Researcher: Which surface does this minibinder cover on its target, a DUF4406 domain-containing protein from Gammaproteobacteria?

Target: MARISRHKKVYIAGPMSGMVGENRREFHLAADVQRELGHVVLNPATLPAGLSEPEYMSICMPMLMCCDMIYLLDGWEDSNGAKAEYALAKKLGLLIVYQEGTDHEIALIGLGGRL

Starting binder: SLKEEIRKLDKRESIISKDKEFREEIRELFGEDANEILKNLFQHFYNVAKEFNKILPDDEELKKLIKRLEKLLKKYD

Predicted complex (target, then binder):
Amino acid sequence: MARISRHKKVYIAGPMSGMVGENRREFHLAADVQRELGHVVLNPATLPAGLSEPEYMSICMPMLMCCDMIYLLDGWEDSNGAKAEYALAKKLGLLIVYQEGTDHEIALIGLGGRL
Amino acid sequence: SLKEEIRKLDKRESIISKDKEFREEIRELFGEDANEILKNLFQHFYNVAKEFNKILPDDEELKKLIKRLEKLLKKYD
Repeated sequence: MARISRHKKVYIAGPMSGMVGENRREFHLAADVQRELGHVVLNPATLPAGLSEPEYMSICMPMLMCCDMIYLLDGWEDSNGAKAEYALAKKLGLLIVYQEGTDHEIALIGLGGRL
Repeated sequence: SLKEEIRKLDKRESIISKDKEFREEIRELFGEDANEILKNLFQHFYNVAKEFNKILPDDEELKKLIKRLEKLLKKYD
């Protein structure tokens, strides 16, 4: 039975460097979907450009640790940052959800009604 | 409650600091930058613990956590 108003805190992870607009549009679209499902979203694409990779990680790992769930955008496997966040999420036991592939429909259902 | 938050912080720090596999993965991904990333992560735990200590200065579990983190952070100097 689905629970009314059970909100998760969702971290969006995915590739940024070397992509058009640092792929920020994809992060923002995913964040909008998660908010429409009633979740609180922590979205690293809100951070300014120009930080070093260690600086991004030093900000983003604490952000991830505040969350219940990591949402992995397509192409995350090609991002050292996203792979590090995946490793941390696994160790902390966060719910891991993938944007595309075999789990895309499950991710939408899980955010909207899975208990 | 603040006591529950202290236990959560302590547990998360312990899982991460004791996990050699996680630290090695960070080293594989970031090379020379890995120590800075790991140090900053443990510094984050320390900073949060110090803020809790201002509120609960006599909590023994928190004192132990802070001392453990100070010792750990010296390894990354």

Modeller: A largely nonpolar, mostly helical face. The binder's first helix meets target L88, K91 and L92, its second runs along target N80 to K91, and its third covers target P54 to M65. All structures and binding changes here are computed predictions, not observations.

Researcher: Take a binder mutant with F22Y, E25Y and F45M. Is binding increased, decreased or unchanged relative to the start?

Modeller: Decreased, in the prediction. In the second helix, Y22 hydrogen-bonds to the target's A84 backbone and reaches M61, but loses phenylalanine's contact with K91. Y25 settles against target A87, and M45 keeps target M65. Burying a hydroxyl may cost more than its bond repays. The start stays.

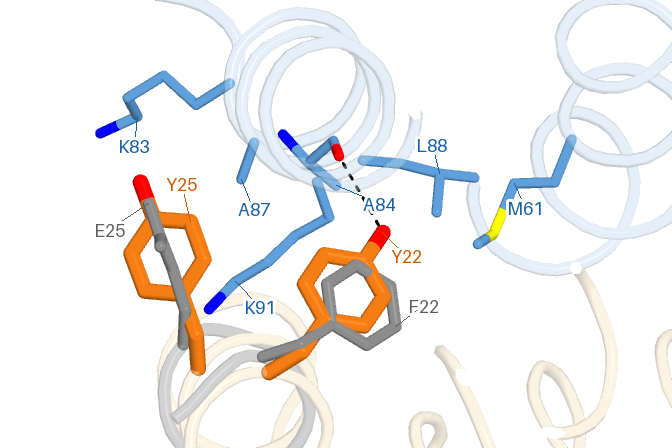
F22Y and E25Y near target A84, A87 and K91, with old side chains gray, new ones orange and target residues blue. These views use one predicted model apiece and draw its polar contacts as dashes; the text counts only contacts that most of the models share.

Researcher: Does a mutant with D19E, E21D and E25Y retain, exceed or fall short of the starting binding?

Modeller: It is predicted to fall far short, with no reliable placement on the target. The binder's D19, in a loop, and E21 both form salt bridges with target K91. The mutations preserve charge but alter reach, which may spoil that pairing, though E25Y could also contribute.

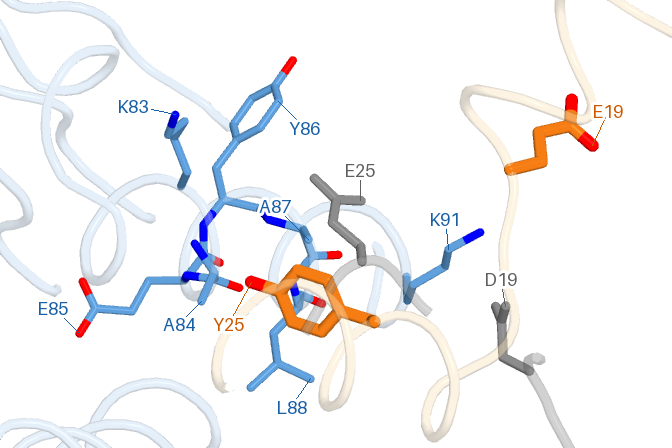
E25Y and D19E, overlaid on the earlier pose, near target A87 and K91.

Researcher: True or false: R12Y, I26M and K64E together strengthen binding.

Modeller: True, predicted binding improves. In the first helix, Y12 keeps target L92 and rests against M65, while binder K8 takes over arginine's hydrogen bond to that residue's backbone. M26 reaches target M61 instead of A84, and E64 has no lasting contact. A ring and a flexible nonpolar chain plausibly suit these greasy partners, though neither is tested alone. This becomes the best design so far.

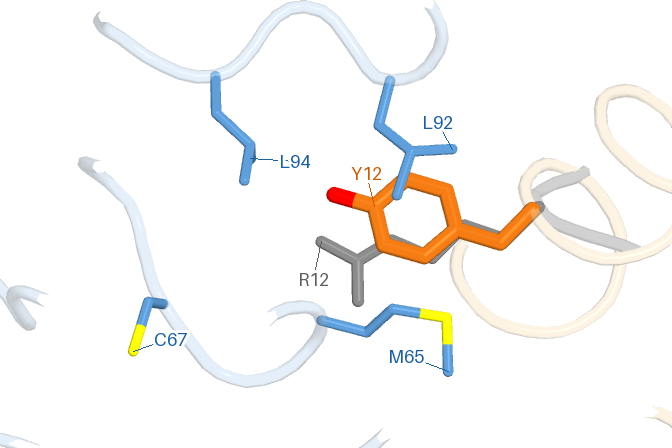
R12Y beside target M65 and L92.

Researcher: Will the target be bound less tightly after adding E21D, E36R and L41Y?

Modeller: Yes, much less tightly, the model predicts. The shorter D21 loses the salt bridge to target K91, and binder F22 loses that lysine too. In the third helix, R36 leans on target P54, while Y41 keeps M61 and M65 but drops P62. The missing charge pair or tyrosine's bulk could be responsible.

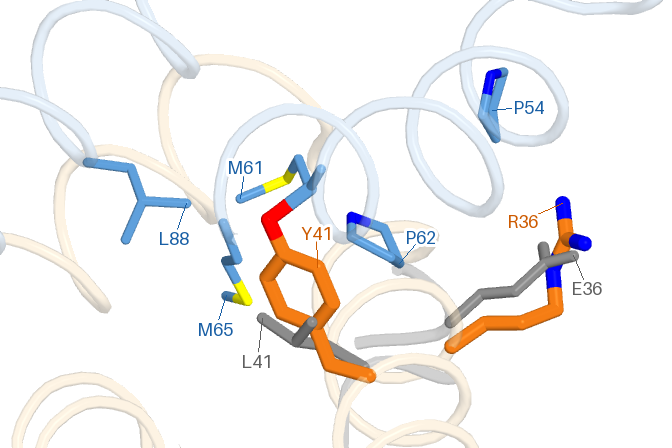
L41Y and E36R near target P54, M61 and M65.

Researcher: How would you describe the impact of I16L, M26I and F42Y?

Modeller: Negligible, most likely, on predicted binding. L16 adds target L92 to its L88 contact, I26 trades target M61 back for A84, and Y42 makes no regular contact. Small gains and losses may cancel, and none of these mutations is kept.

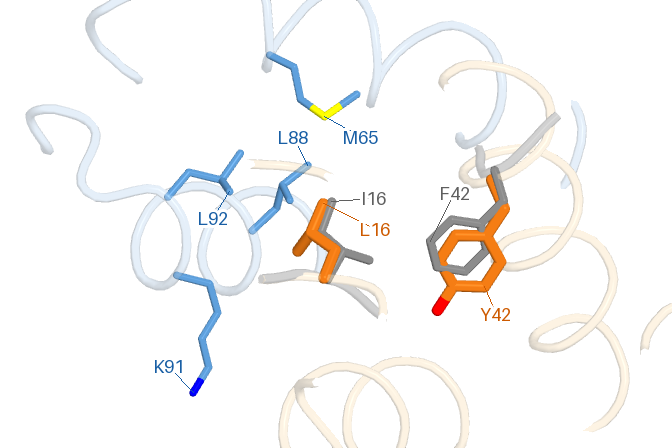
I16L and F42Y, with target M65, L88 and L92.

Researcher: Does a mutant with I15V, F30Y and H44K bind more tightly than the best design so far?

Modeller: No, far less tightly by prediction, and its position is uncertain. Beforehand, binder I15 touches target K91 and L92, F30 nestles among target E53, M57, N80 and A84, and H44 meets target P62. A shortened side chain, a crowded hydroxyl or a charge against proline could each hurt.

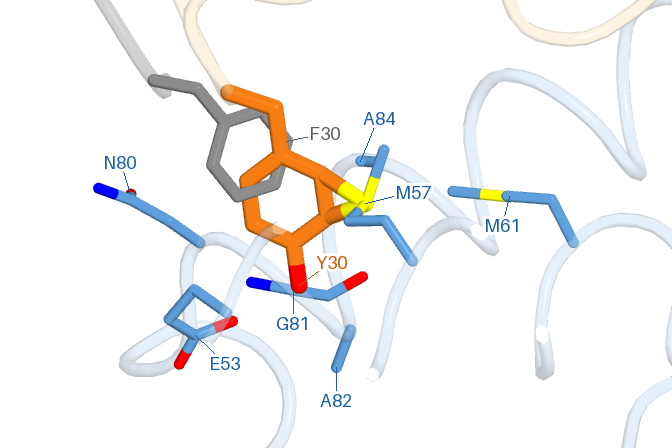
F30Y among target E53, M57, N80 and A84.

Researcher: Classify the effect of I16Y, L29I and F45Y on binding.

Modeller: Sharply decreased, as computed. Y16 loses target L88 and Y45 loses target M65, with neither finding another partner. I29 keeps its neighbours but gives up the backbone hydrogen bond to target N80. The tyrosines may be too large or polar for these nonpolar spots.

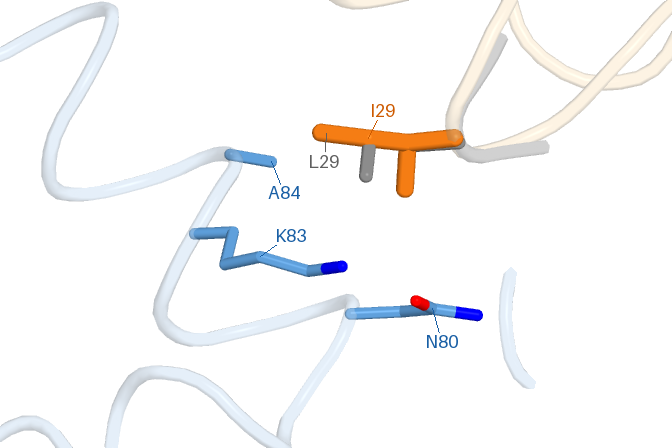
L29I beside target N80, K83 and A84.

Researcher: With F30L, E36M and F45L, is binding retained, exceeded or reduced?

Modeller: Roughly retained, in the model. The smaller L30 keeps only target A84, L45 still meets target M65, and M36 now lies against target P54. Leucine preserves the nonpolar character, and added contacts, including binder L41 with target L88, may offset the losses. The best design so far stands.

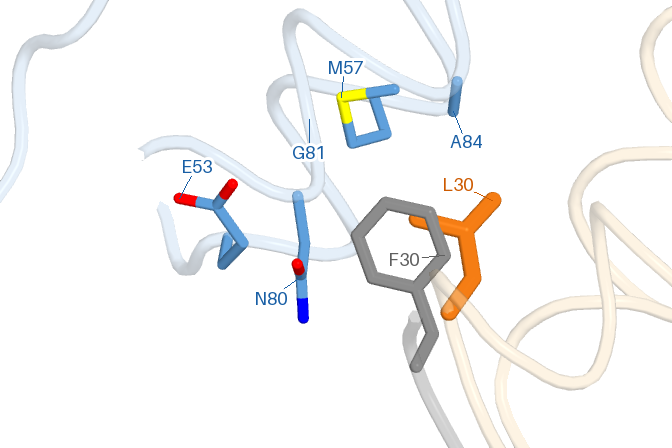
F30L near target M57, N80 and A84.

Researcher: True or false: I15L, E25Y and L29I strengthen binding.

Modeller: False; predicted binding weakens. L15 loses target L92, and I29 loses target K83 and the hydrogen bond to N80. Y25 gains target A87, but binder E21 and F22 both disengage from target K91. Isoleucine and leucine branch differently, so swapping them may shift how the helices sit.

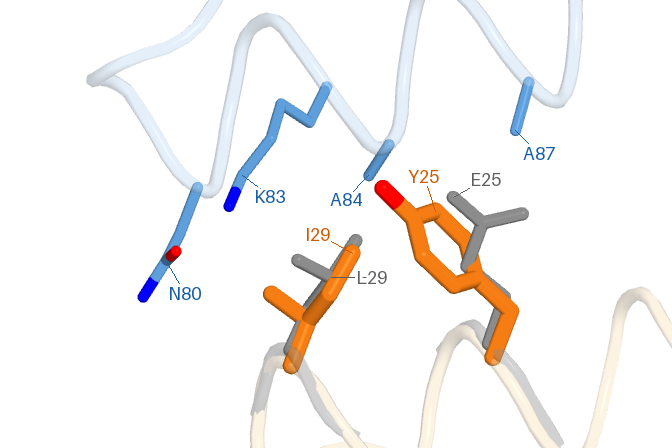
L29I and E25Y beside target N80, K83 and A87.

Researcher: Will the target be held less tightly after I16L, Q43L and V48K?

Modeller: No, more tightly, according to the prediction. L16 spans target L88 and L92, and binder M26 adds target A84, although binder L41 loses target M61 and P62. L43 and K48, in the third helix, have no persistent target contact. I16L also appears in an earlier neutral mutant, so the contacts don't fully explain the gain. All three mutations join the best design so far.

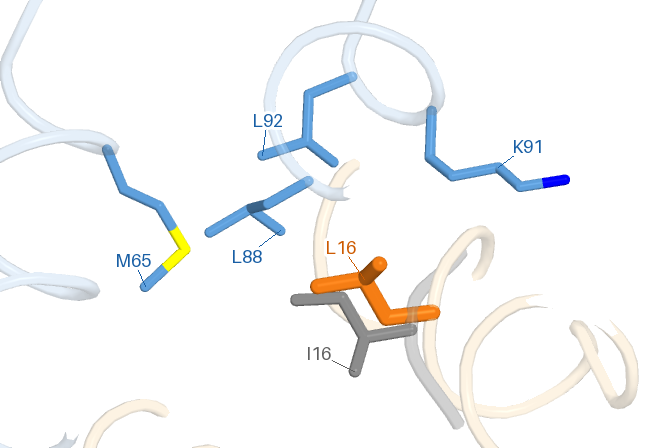
I16L beside target L88 and L92.

Researcher: What impact do L16E, M26Y and I37M have?

Modeller: Strongly negative, most likely: the model finds no trustworthy bound arrangement. E16 would put a charge against target L88 and L92, Y26 a rigid ring by M61 and A84, and M37 a longer chain by P54, M57 and M61. Burying that charge is a plausible cause, but it isn't isolated.

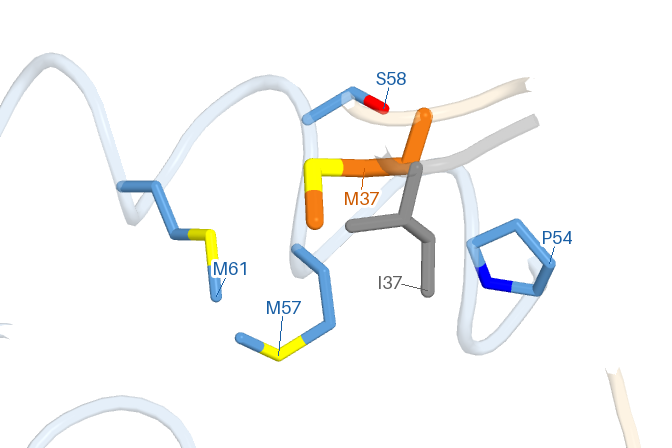
I37M, overlaid on the earlier pose, near target P54, M57 and M61.

Researcher: Does the mutant with E25R, L29F and N40D bind more tightly than the best design so far?

Modeller: No, it is expected to bind much less tightly. R25 still only grazes target A87, F29 keeps leucine's partners, and D40 still hydrogen-bonds to target S58. Binder K8 loses its bond to target M65, and binder M26 loses target A84, but these changes hardly explain so large a drop.

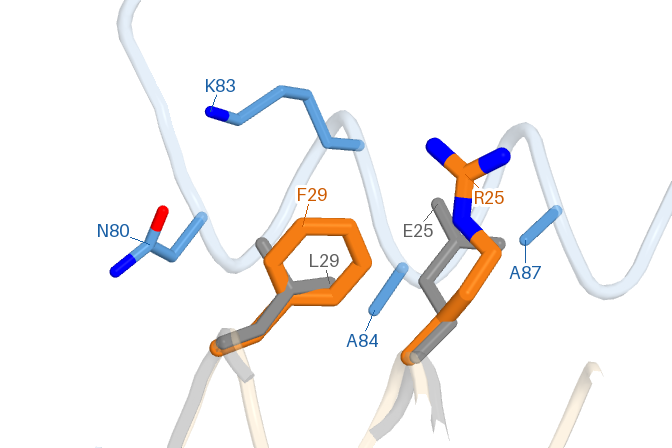
L29F and E25R near target N80, K83 and A87.

Researcher: Is binding increased, decreased or unchanged by Y12E, L16Y and L29R?

Modeller: Greatly decreased, the model suggests, with no dependable binding position. E12 replaces the ring against target M65 and L92, Y16 adds bulk by target L88, and R29 brings a positive charge toward target K83. Lost nonpolar contact, crowding and repulsion are all possible causes.

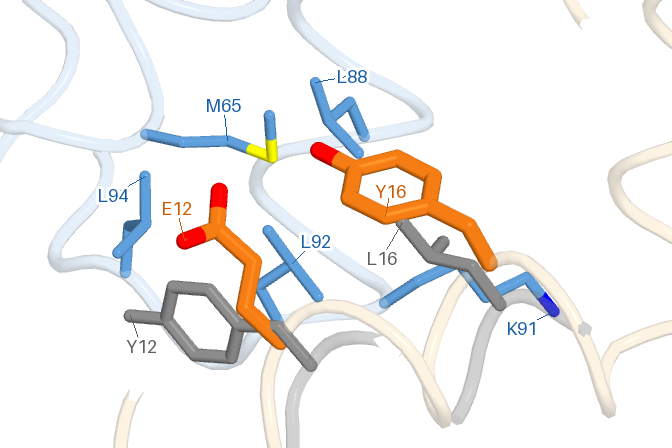
L16Y and Y12E, overlaid on the earlier pose, near target M65, L88 and L92.

Researcher: Does a mutant with R7K, K11R and E25I match, exceed or fall short of the best design so far?

Modeller: It falls short in predicted binding. In the first helix, K7 stays clear of the target and R11 hydrogen-bonds to the target's L92 backbone. I25 gains target A87. However, binder K8 loses its bond to target M65 and binder M26 loses target A84, so new contacts at the rim may simply not compensate.

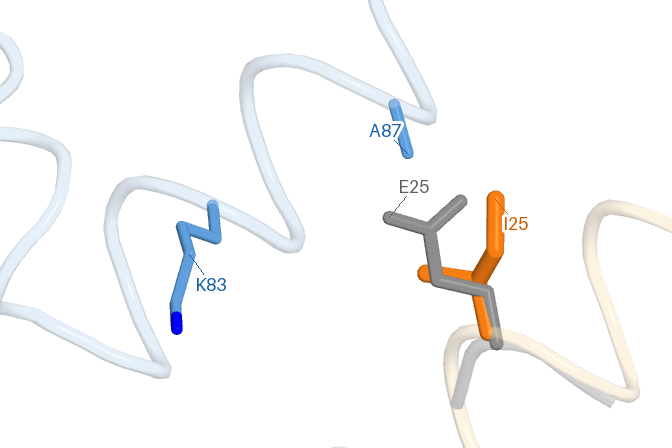
E25I beside target K83 and A87.

Researcher: True or false: E25I, F30D and E36Y strengthen binding.

Modeller: False; modelled binding gets much weaker. D30 loses all of phenylalanine's contacts, plausibly because a short, charged group suits neither target M57 nor the acidic E53. I25 meets target K83 and A84, and Y36 meets target P54 and E55. Binder L16 also leaves target L88 and L92, suggesting a wider shift.

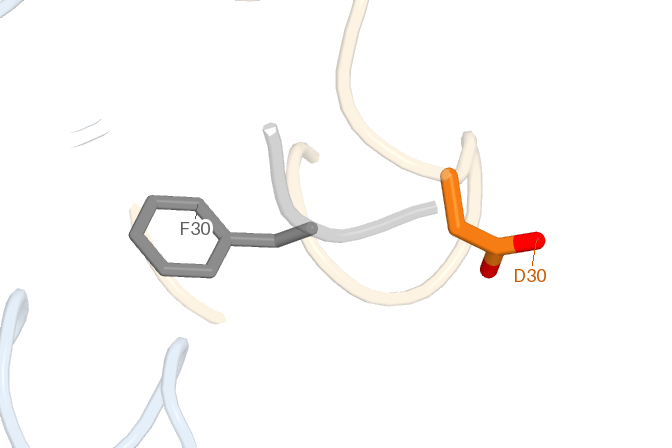
F30D, with the old binder overlaid on the new pose and no target residue near enough to draw.

Researcher: Will the target be bound less tightly after K8R, F22Y and E36Q?

Modeller: Yes, far less tightly, by prediction. R8 loses the hydrogen bond to target M65 and sits near target K9, a like charge. Y22 again bonds to the target's A84 backbone while losing K91, and Q36 makes no lasting contact. Repulsion may add to a poorer fit at binder position 22.

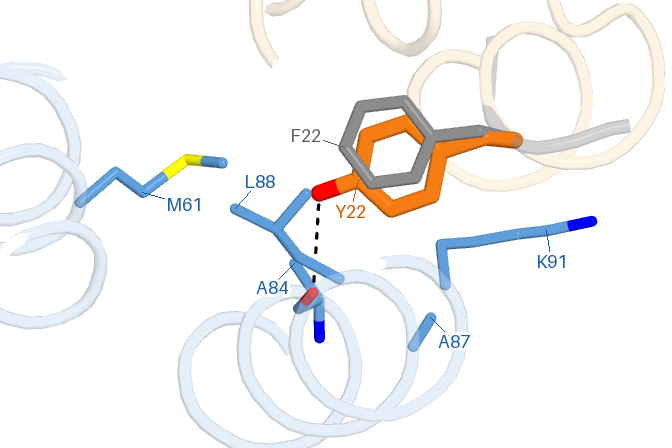
F22Y among target A84, A87, L88 and K91.

Researcher: How would you describe the impact of Y12F, F22L and E25A?

Modeller: Very negative, most likely, and the predicted placement is unreliable. F12 drops a hydroxyl near target M65 and L92, L22 removes the ring lying against target A87, L88 and K91, and A25 trims a peripheral side chain. Underfilling that central spot is a reasonable but untested explanation.

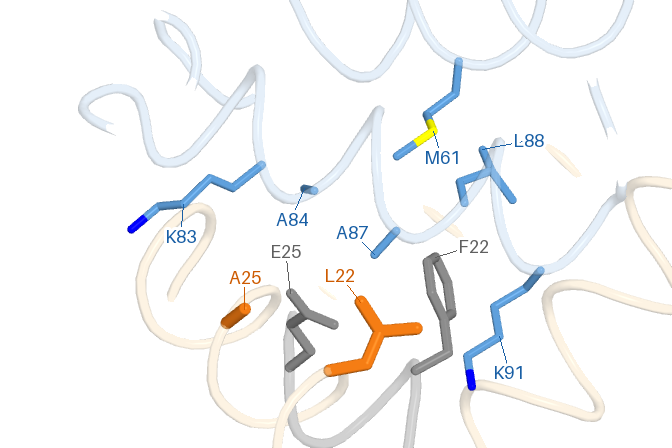
F22L and E25A near target A87, L88 and K91.

Researcher: Which design comes out best overall?

Modeller: The one carrying R12Y, I16L, I26M, Q43L, V48K and K64E. It has a confidently modelled interface and is predicted to bind far better than the start.

Final binder: SLKEEIRKLDKYESILSKDKEFREEMRELFGEDANEILKNLFLHFYNKAKEFNKILPDDEELKELIKRLEKLLKKYD

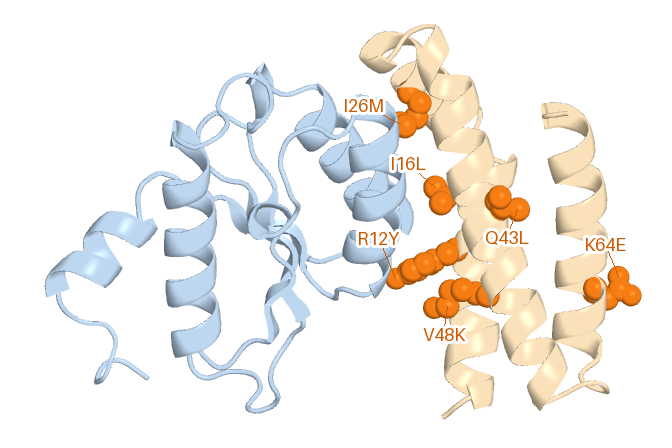
The final complex, with the target pale blue, the binder pale orange and side chains that differ from the start as orange spheres.

Researcher: What does this target want from a binder?

Modeller: The predictions favor well-fitted nonpolar side chains, though every mutation comes in a group, so individual preferences are inferences. On the binder, they favor Y12, I15 and L16 around target L92, F22 against target A87, L88 and K91, and M26 between target M61 and A84. Binder L29 and F30 cover the area around target N80, while I37, L41, H44 and F45 follow target P54 to M65. Leucine appears tolerable at binder positions 30 and 45.

The favored polar contacts are binder D19 and E21 pairing with target K91, binder N40 bonding to target S58, and backbone hydrogen bonds joining binder K8 to target M65 and binder L29 to target N80.

The predictions argue against charges at binder positions 16, 29 and 30, tyrosine at 16, 22, 30, 41 and 45, and shortening E21. Every mutant that replaces binder E25 or L29 also fares worse, even when it gains contacts.